Designing a nanobody against S-adenosylmethionine decarboxylase proenzyme 2

Our target is S-adenosylmethionine decarboxylase proenzyme 2, with this sequence: MEYSTFGKHIIVDLWGVDFSLLDDMYFLEHHLIHAADLSGAHVLNVSTKEFDPHGVTVLVLLSESHLSIHTYPEQNFAAIDCYTCGTTVEPQIAIDYIVSILKPNEMHIRRLIRGIGEIVNTD

The nanobody we start from is: DVQLVESGGGLVNPGGSLRLSCAASGRTSSNGFMGWFRQAPGKEREFVVAIYGSGTTEDAVSLEGRFTISRDNAKNTVYLQINSLRPEDTAVYYCASEGGRRGVSIRSVDAYRYWGQGTLVTVSS

Predicted structure:
């Protein structure tokens, strides 16, 4: 059976990221767009919100689904997910780039396959 | 609503150094990004360096790290330090401030709404 609904989903928690990076809306927005481009995805739109007193959310809408980050600067923490459909986009490339610019002390990651009748962890 | 004034341009010998200044006034934002671009005769304006509100910087790889941006928020001033000057660095240098199109690279002129008048740097041959 062929699955047109096939997708890869990577969920990442980053700890120990510098406060100033996690509270910089333009820095995060620009680098998430670049991360998506590197992965082979096509960026359609970006939605970014700064929260009071701190924190940033960036949602990058892709032809192939999405890439997002939610930051908690006071906790030096960021939550990231990248969901891509099909086989031509490599979401791990986007994650690796974001990790290289945020330089966390600790990372927790889950890699999932979706749209095949169940959700499968491929770690 | 933001006014940018560059200064510090001039004639320099190859291998020399120069520091450009960009004084900002008006509705400035300490959390915004600023950048430097340059334009040589007959060429399009090209990205040189930029600085985010966090202090993180980006530079054009082709310039081999010879160009450094810094910011003094108390003076609302951004600086461009240019080292190891070469004749090909001859250009008008422009300071730019955010407020342009969202969702584009900080390296794109389209990311910037406000521009200074430019300051000419001439490197003798």
């Amino acid at each position: 059976m062929e699955y047109s609904t096939f997708g890869k989903h990577i969920i990442v928690d980053l700890w120990g990221v510098d406060f100033s990076l996690l509270d910089d809306m333009y820095f995060l927005e620009h680098h998430l767009i670049h991360a998506a481009d590197l992965s082979g995805a096509h960026v359609l739109n970006v939605s970014t919100k700064e929260f009071d007193p701190h924190g940033v959310t960036v949602l990058v809408l892709l032809s192939e689904s999405h890439l997002s980050i939610h930051t908690y600067p006071e906790q030096n923490f960021a939550a990231i997910d990248c969901y891509t459909c099909g086989t031509t986009v490599e979401p791990q490339i986007a994650i690796d780039y974001i990790v290289s610019i945020l330089k966390p002390n600790e990372m927790h990651i889950r890699r999932l396959i979706r749209g095949i009748g169940e959700i499968v962890n491929t770690d | 609503d933001v006014q940018l004034v560059e200064s510090g341009g001039g004639l320099v010998n190859p291998g020399g150094s120069l520091r450009l200044s960009c004084a900002a006034s008006g509705r400035t934002s300490s959390n915004g990004f600023m950048g430097w671009f340059r334009q040589a005769p007959g060429k399009e304006r090209e990205f040189v360096v930029a600085i985010y509100g966090s202090g993180t910087t980006e530079d054009a790889v082709s310039l081999e790290g010879r160009f450094t941006i810094s910011r003094d928020n108390a003076k609302n001033t951004v600086y461009l330090q240019i080292n190891s000057l070469r004749p090909e660095d001859t250009a008008v240098y422009y300071c730019a401030s955010e407020g342009g199109r969202r969702g584009v690279s900080i390296r794109s002129v389209d990311a910037y709404r406000y521009w200074g008048q430019g300051t000419l740097v001439t490197v003798s041959s």

Residues are numbered sequentially along each chain, without an antibody numbering scheme. Every structure and outcome here is computed, and none has experimental backing.

The site is a mostly helical stretch of the target. Its Y26, F27, H30 and H31 present a patch of rings, flanked by the acidic D24 and E29. The nanobody approaches with F33 from CDR1 and several residues from CDR2 and CDR3. Each variant is built on the best design so far, which we call the incumbent, and is compared with it.

1. We begin with E58->D in CDR2, where the glutamate hydrogen-bonds to target H31. Predicted binding holds, and the starting design remains the incumbent. The aspartate, one carbon shorter, makes no lasting contact with the target, while the nanobody's Y52 gains a hydrogen bond to target H30. Either the bond to H31 is worth little or the new one makes up for it.

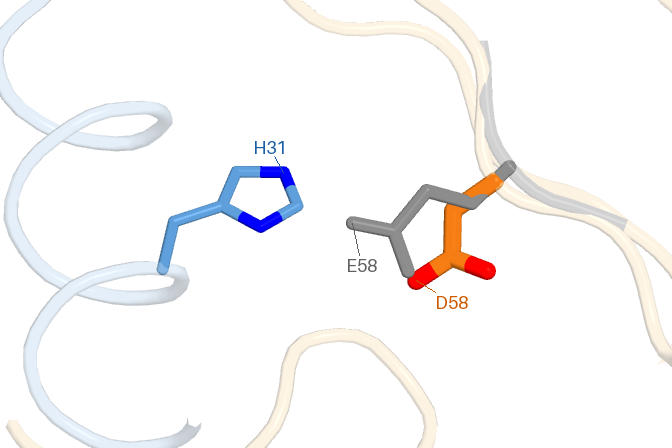
E58->D beside target H31, with the old side chain in gray, the new one in orange and target residues in blue. In every panel, a dashed line is a polar contact in that particular model; the text follows the consensus of the predictions, so the two can differ.

2. Next is S54->N, also in CDR2. The serine rests against target S20 and D24, and hydrogen-bonds to D24 through both backbone and side chain. In the model, this is a strongly affinity-enhancing change, and the variant becomes the incumbent. Asparagine keeps all of those interactions and also reaches target L21 and F27. Its amide probably suits the spot because it covers more surface while still donating a hydrogen bond to the carboxylate.

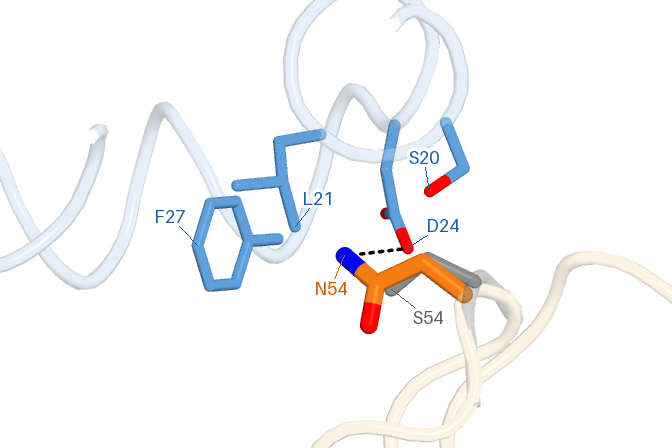
S54->N with target S20, L21, D24 and F27.

3. Now take T56->Y + R101->P. The CDR2 threonine only grazes target L21 and F27, and the CDR3 arginine has no persistent contact. Here is the computed call: binding is down, so both mutations are dropped. Y56 lies against target F27 and H31, while P101 stays off the target. The backbone of the nanobody's G53 gains a hydrogen bond to target D24, but N54 loses its side-chain bond to that residue. The bulky tyrosine may shift CDR2, or the proline may constrain CDR3; we cannot separate the two.

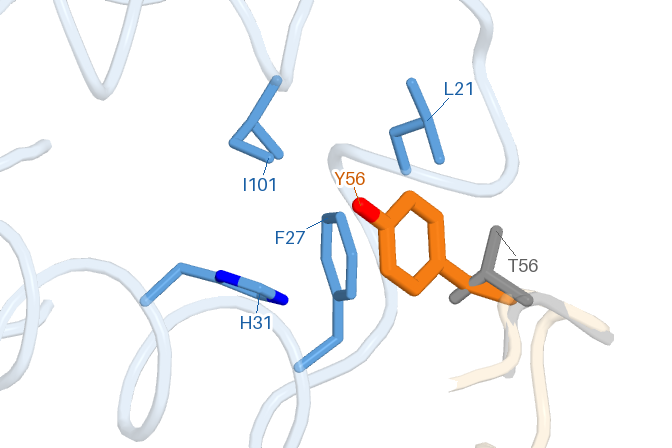
T56->Y with target L21, F27, H31 and I101.

4. The mutation Y52->G replaces a CDR2 tyrosine that sits against target Y26, F27 and H30. Modelled binding is far worse than the incumbent's, and we keep the tyrosine. The variant has no reliable docked position, so there are no new contacts to read. Glycine removes the whole ring from the middle of the patch and loosens the loop, and either could be costly.

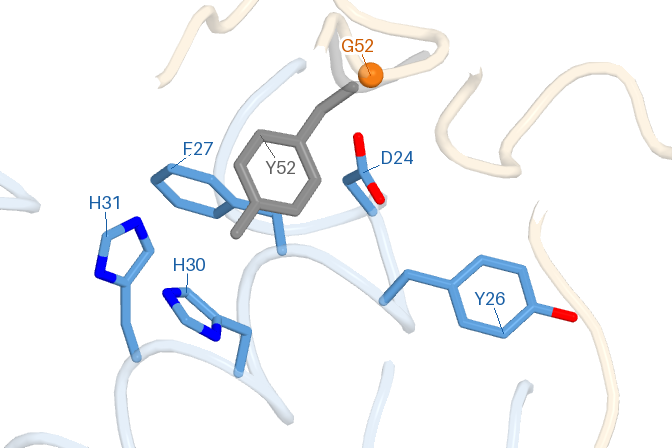
Y52->G laid onto the earlier design's pose, with target D24, Y26, F27, H30 and H31.

5. One position along is G53->D, at a glycine that just brushes target D24. The predicted effect is highly unfavorable for binding, so the glycine stays. No convincing complex emerges. A plausible reading is that the new carboxylate is repelled by D24, though this turn may simply have no room for a side chain.

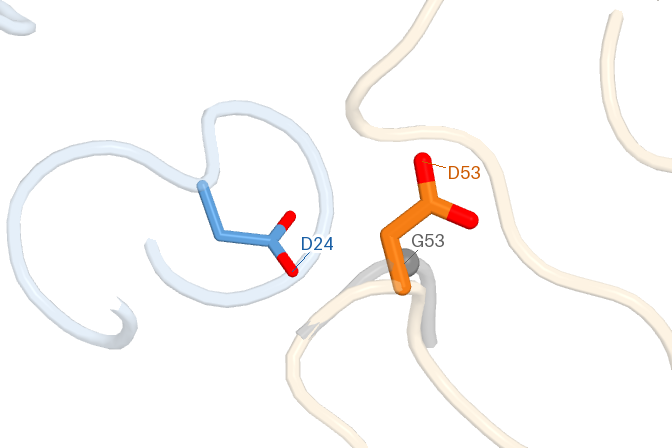
G53->D beside target D24.

6. With Y52->L, we return to the tyrosine lying on target Y26, F27 and H30. Predicted binding worsens sharply, and the incumbent is unchanged. The model cannot place this nanobody with any certainty. Leucine is hydrophobic but branched, which suggests that the target's rings need a broad, flat partner and that a greasy side chain alone is insufficient.

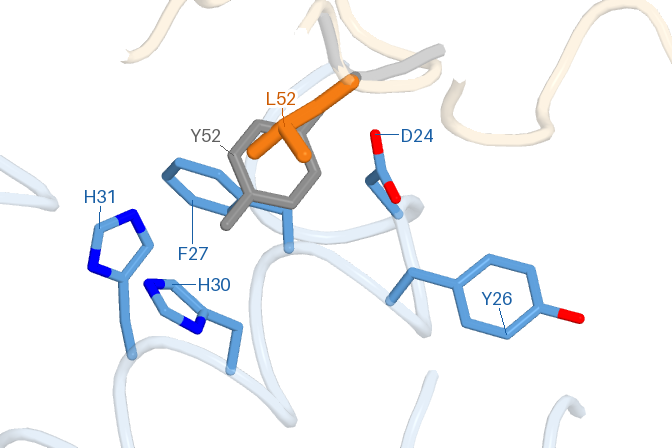
Y52->L laid onto the earlier design's pose, with target D24, Y26, F27, H30 and H31.

7. Consider F33->Y + E98->P. Both the CDR1 phenylalanine and the CDR3 glutamate touch target Y26, and the glutamate also hydrogen-bonds to it. The pair is computed to be affinity-neutral and is not carried forward. Y33 contacts target H30 as well as Y26, whereas P98 has no stable contact. A gain at one position may cancel a loss at the other, or both may matter little.

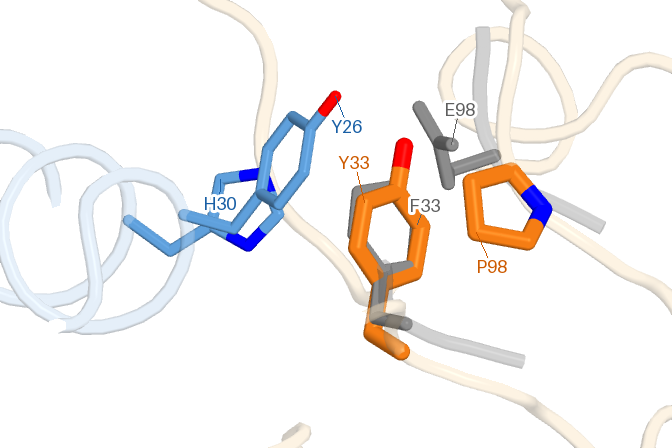
F33->Y + E98->P with target Y26 and H30.

8. The next variant, E58->K, reverses the charge of a residue that only skims target H31 in the incumbent. The model's call is that binding is down by a wide margin, and we retain the glutamate. There is no trustworthy pose to inspect. Since aspartate is tolerated even without a steady contact, the trouble probably comes from placing a long, positive side chain near the target's histidines, more than from losing a particular bond.

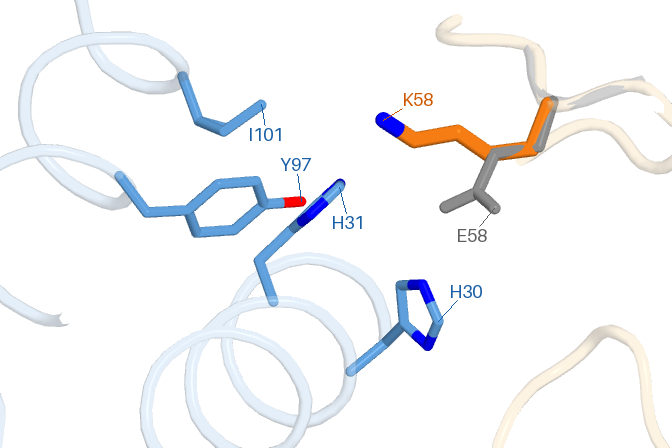
E58->K laid onto the earlier design's pose, with target H30, H31, Y97 and I101.

9. In CDR3, S105->T alters a serine in faint contact with target H30. Binding is expected to be better than the incumbent's, and this variant takes over. The threonine settles against target I33, although the nanobody's E98 stops packing against target Y26. Threonine keeps the hydroxyl and adds a methyl group, which likely gives the nonpolar isoleucine a small matching surface.

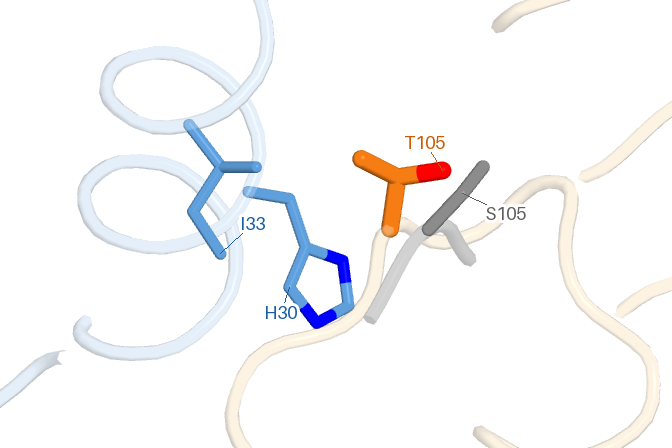
S105->T with target H30 and I33.

10. We come to Y52->F + E98->V. The tyrosine at this point contacts target Y26, F27, H30 and H31, and the glutamate is only marginally in touch with Y26. The modelled effect is favorable for binding, and both mutations enter the incumbent. F52 keeps Y26, F27 and H30, and V98 nestles against Y26. The nanobody's E58 moves its hydrogen bond from H31 to H30, and both it and T105 now pack against H30. Meanwhile, the nanobody's F33 leaves H30, and its G103 loses a backbone hydrogen bond to target E29. Less polar side chains may fit the ring patch better, but neither mutation can be credited alone.

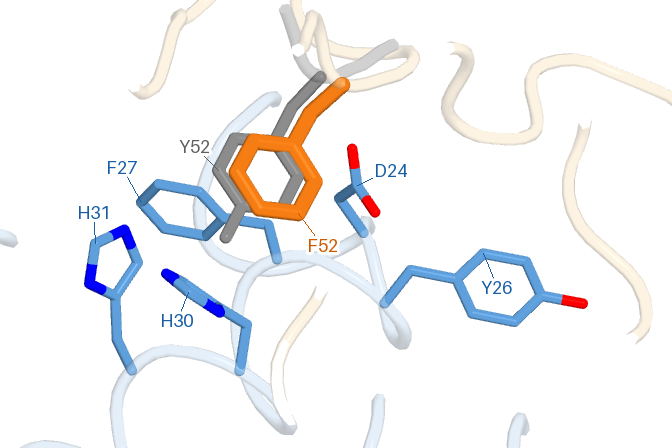
Y52->F with target D24, Y26, F27, H30 and H31.

11. Now V98->L enlarges the valine resting on target Y26. Computed binding worsens, so valine stays. Leucine still touches Y26, but the nanobody's F33 and R102 both lose their packing against that ring. The longer side chain seems to crowd out its neighbors, which would make this a place for something compact.

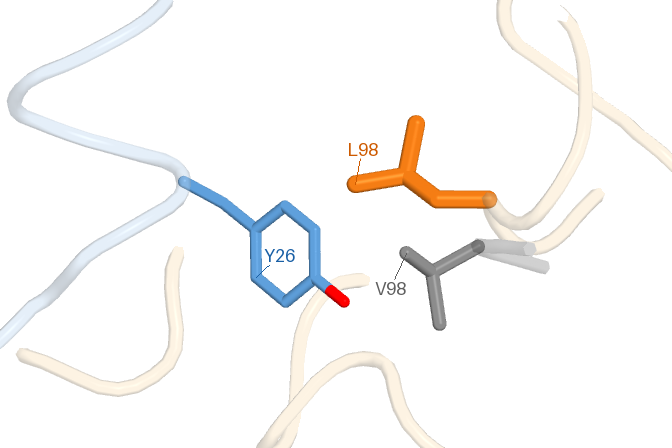
V98->L beside target Y26.

12. The mutation F52->L replaces the phenylalanine that lies across target Y26, F27 and H30. It is predicted to be a severely affinity-reducing change, and we set it aside. No dependable binding mode is found. Leucine has now fared badly in place of both tyrosine and phenylalanine, which points to the ring they share as the important feature.

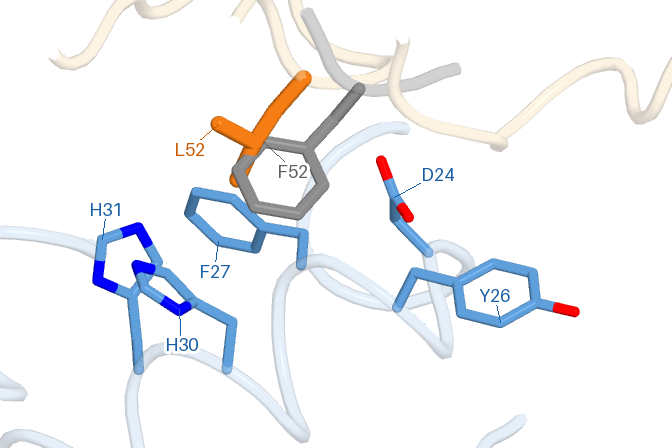
F52->L with target D24, Y26, F27, H30 and H31.

13. Further along CDR3 is D110->E, at an aspartate with no regular target contact. The call from the model is that binding is flat, and the incumbent stands. The glutamate does not engage the target either. That is unsurprising for a mutation that preserves charge away from the interface.

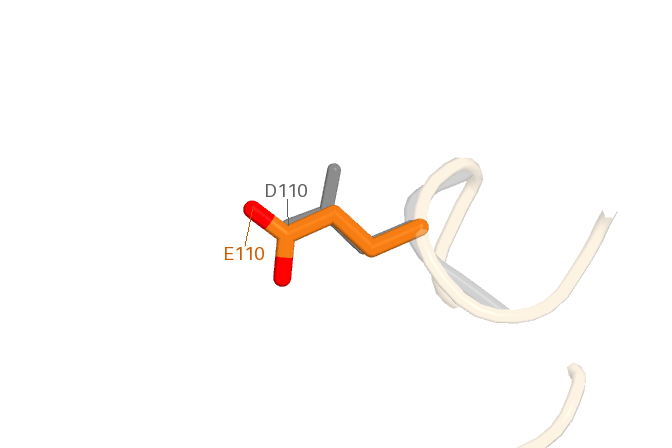
D110->E, with no target residue close enough to be drawn.

14. With F52->P, we again change the side chain covering target Y26, F27 and H30. Predicted binding falls far below the incumbent's, so phenylalanine is kept. The model does not settle on a credible complex. Proline's small, saturated ring probably cannot span the patch, and its constrained backbone may also distort CDR2.

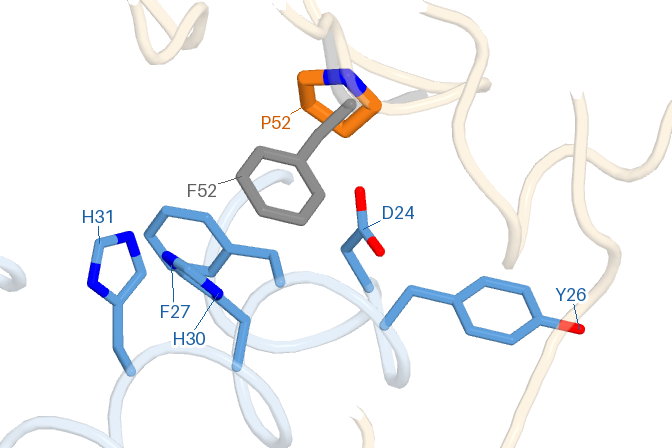
F52->P laid onto the earlier design's pose, with target D24, Y26, F27, H30 and H31.

15. In N54->M, the asparagine being replaced touches target S20, D24 and F27, with backbone and side-chain hydrogen bonds to D24. The computed effect is unfavorable for binding, and asparagine remains. Methionine keeps the backbone bond and the packing at D24, but loses the side-chain bond along with S20 and F27. The nanobody's G103 regains its backbone bond to target E29, apparently without making up the difference. Extra length seems no substitute for a compact hydrogen-bond donor here.

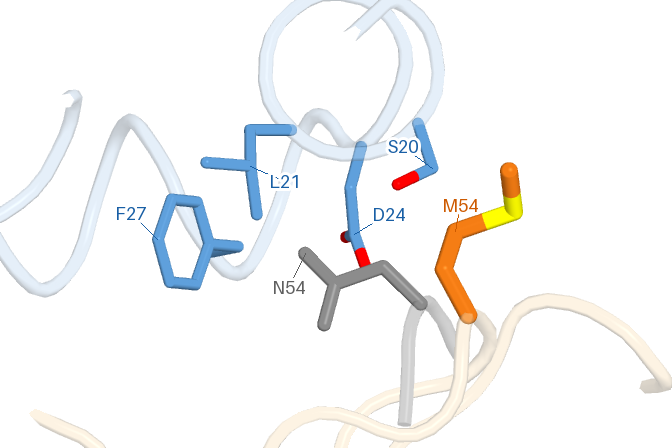
N54->M with target S20, L21, D24 and F27.

The best design overall is variant 10, which carries Y52->F + S54->N + E98->V + S105->T. Its modelled interface is confident, and it is predicted to bind far better than the starting nanobody. Its sequence is: DVQLVESGGGLVNPGGSLRLSCAASGRTSSNGFMGWFRQAPGKEREFVVAIFGNGTTEDAVSLEGRFTISRDNAKNTVYLQINSLRPEDTAVYYCASVGGRRGVTIRSVDAYRYWGQGTLVTVSS

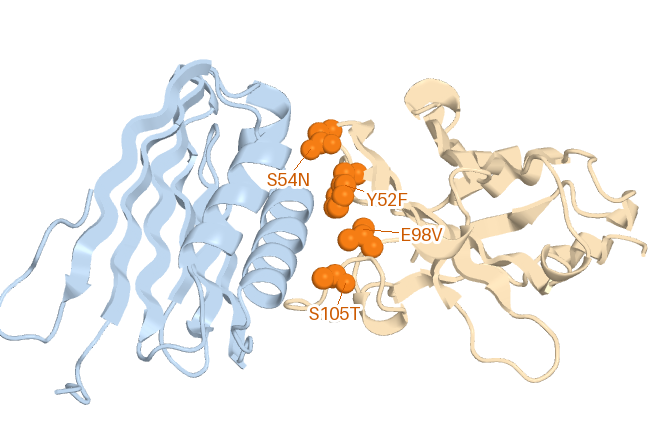
The whole final complex, with the target in pale blue, the nanobody in pale orange and the side chains that differ from the start as orange spheres.

So what does this target want from a binder? The predictions favor, above all, an aromatic ring at nanobody position 52, lying across target Y26, F27 and H30; both tyrosine and phenylalanine serve. At 54 they favor asparagine, which hydrogen-bonds to target D24 while reaching S20 and F27. At 105 they prefer threonine to serine, against target H30 and I33. At 98, beside target Y26, compact valine does better than leucine, though its advantage over glutamate is seen only together with Y52->F. Position 58 accommodates either acidic side chain.

The best design also keeps its F33 on target Y26, T56 on F27, I106 on H30, and R102 against M25 and Y26 with a salt bridge to E29. None of these is mutated alone, so their individual worth is unknown.

The predictions argue most strongly against glycine, leucine or proline at nanobody position 52, aspartate at 53 and lysine at 58. They also disfavor methionine at 54, leucine at 98, and the pairing of tyrosine at 56 with proline at 101.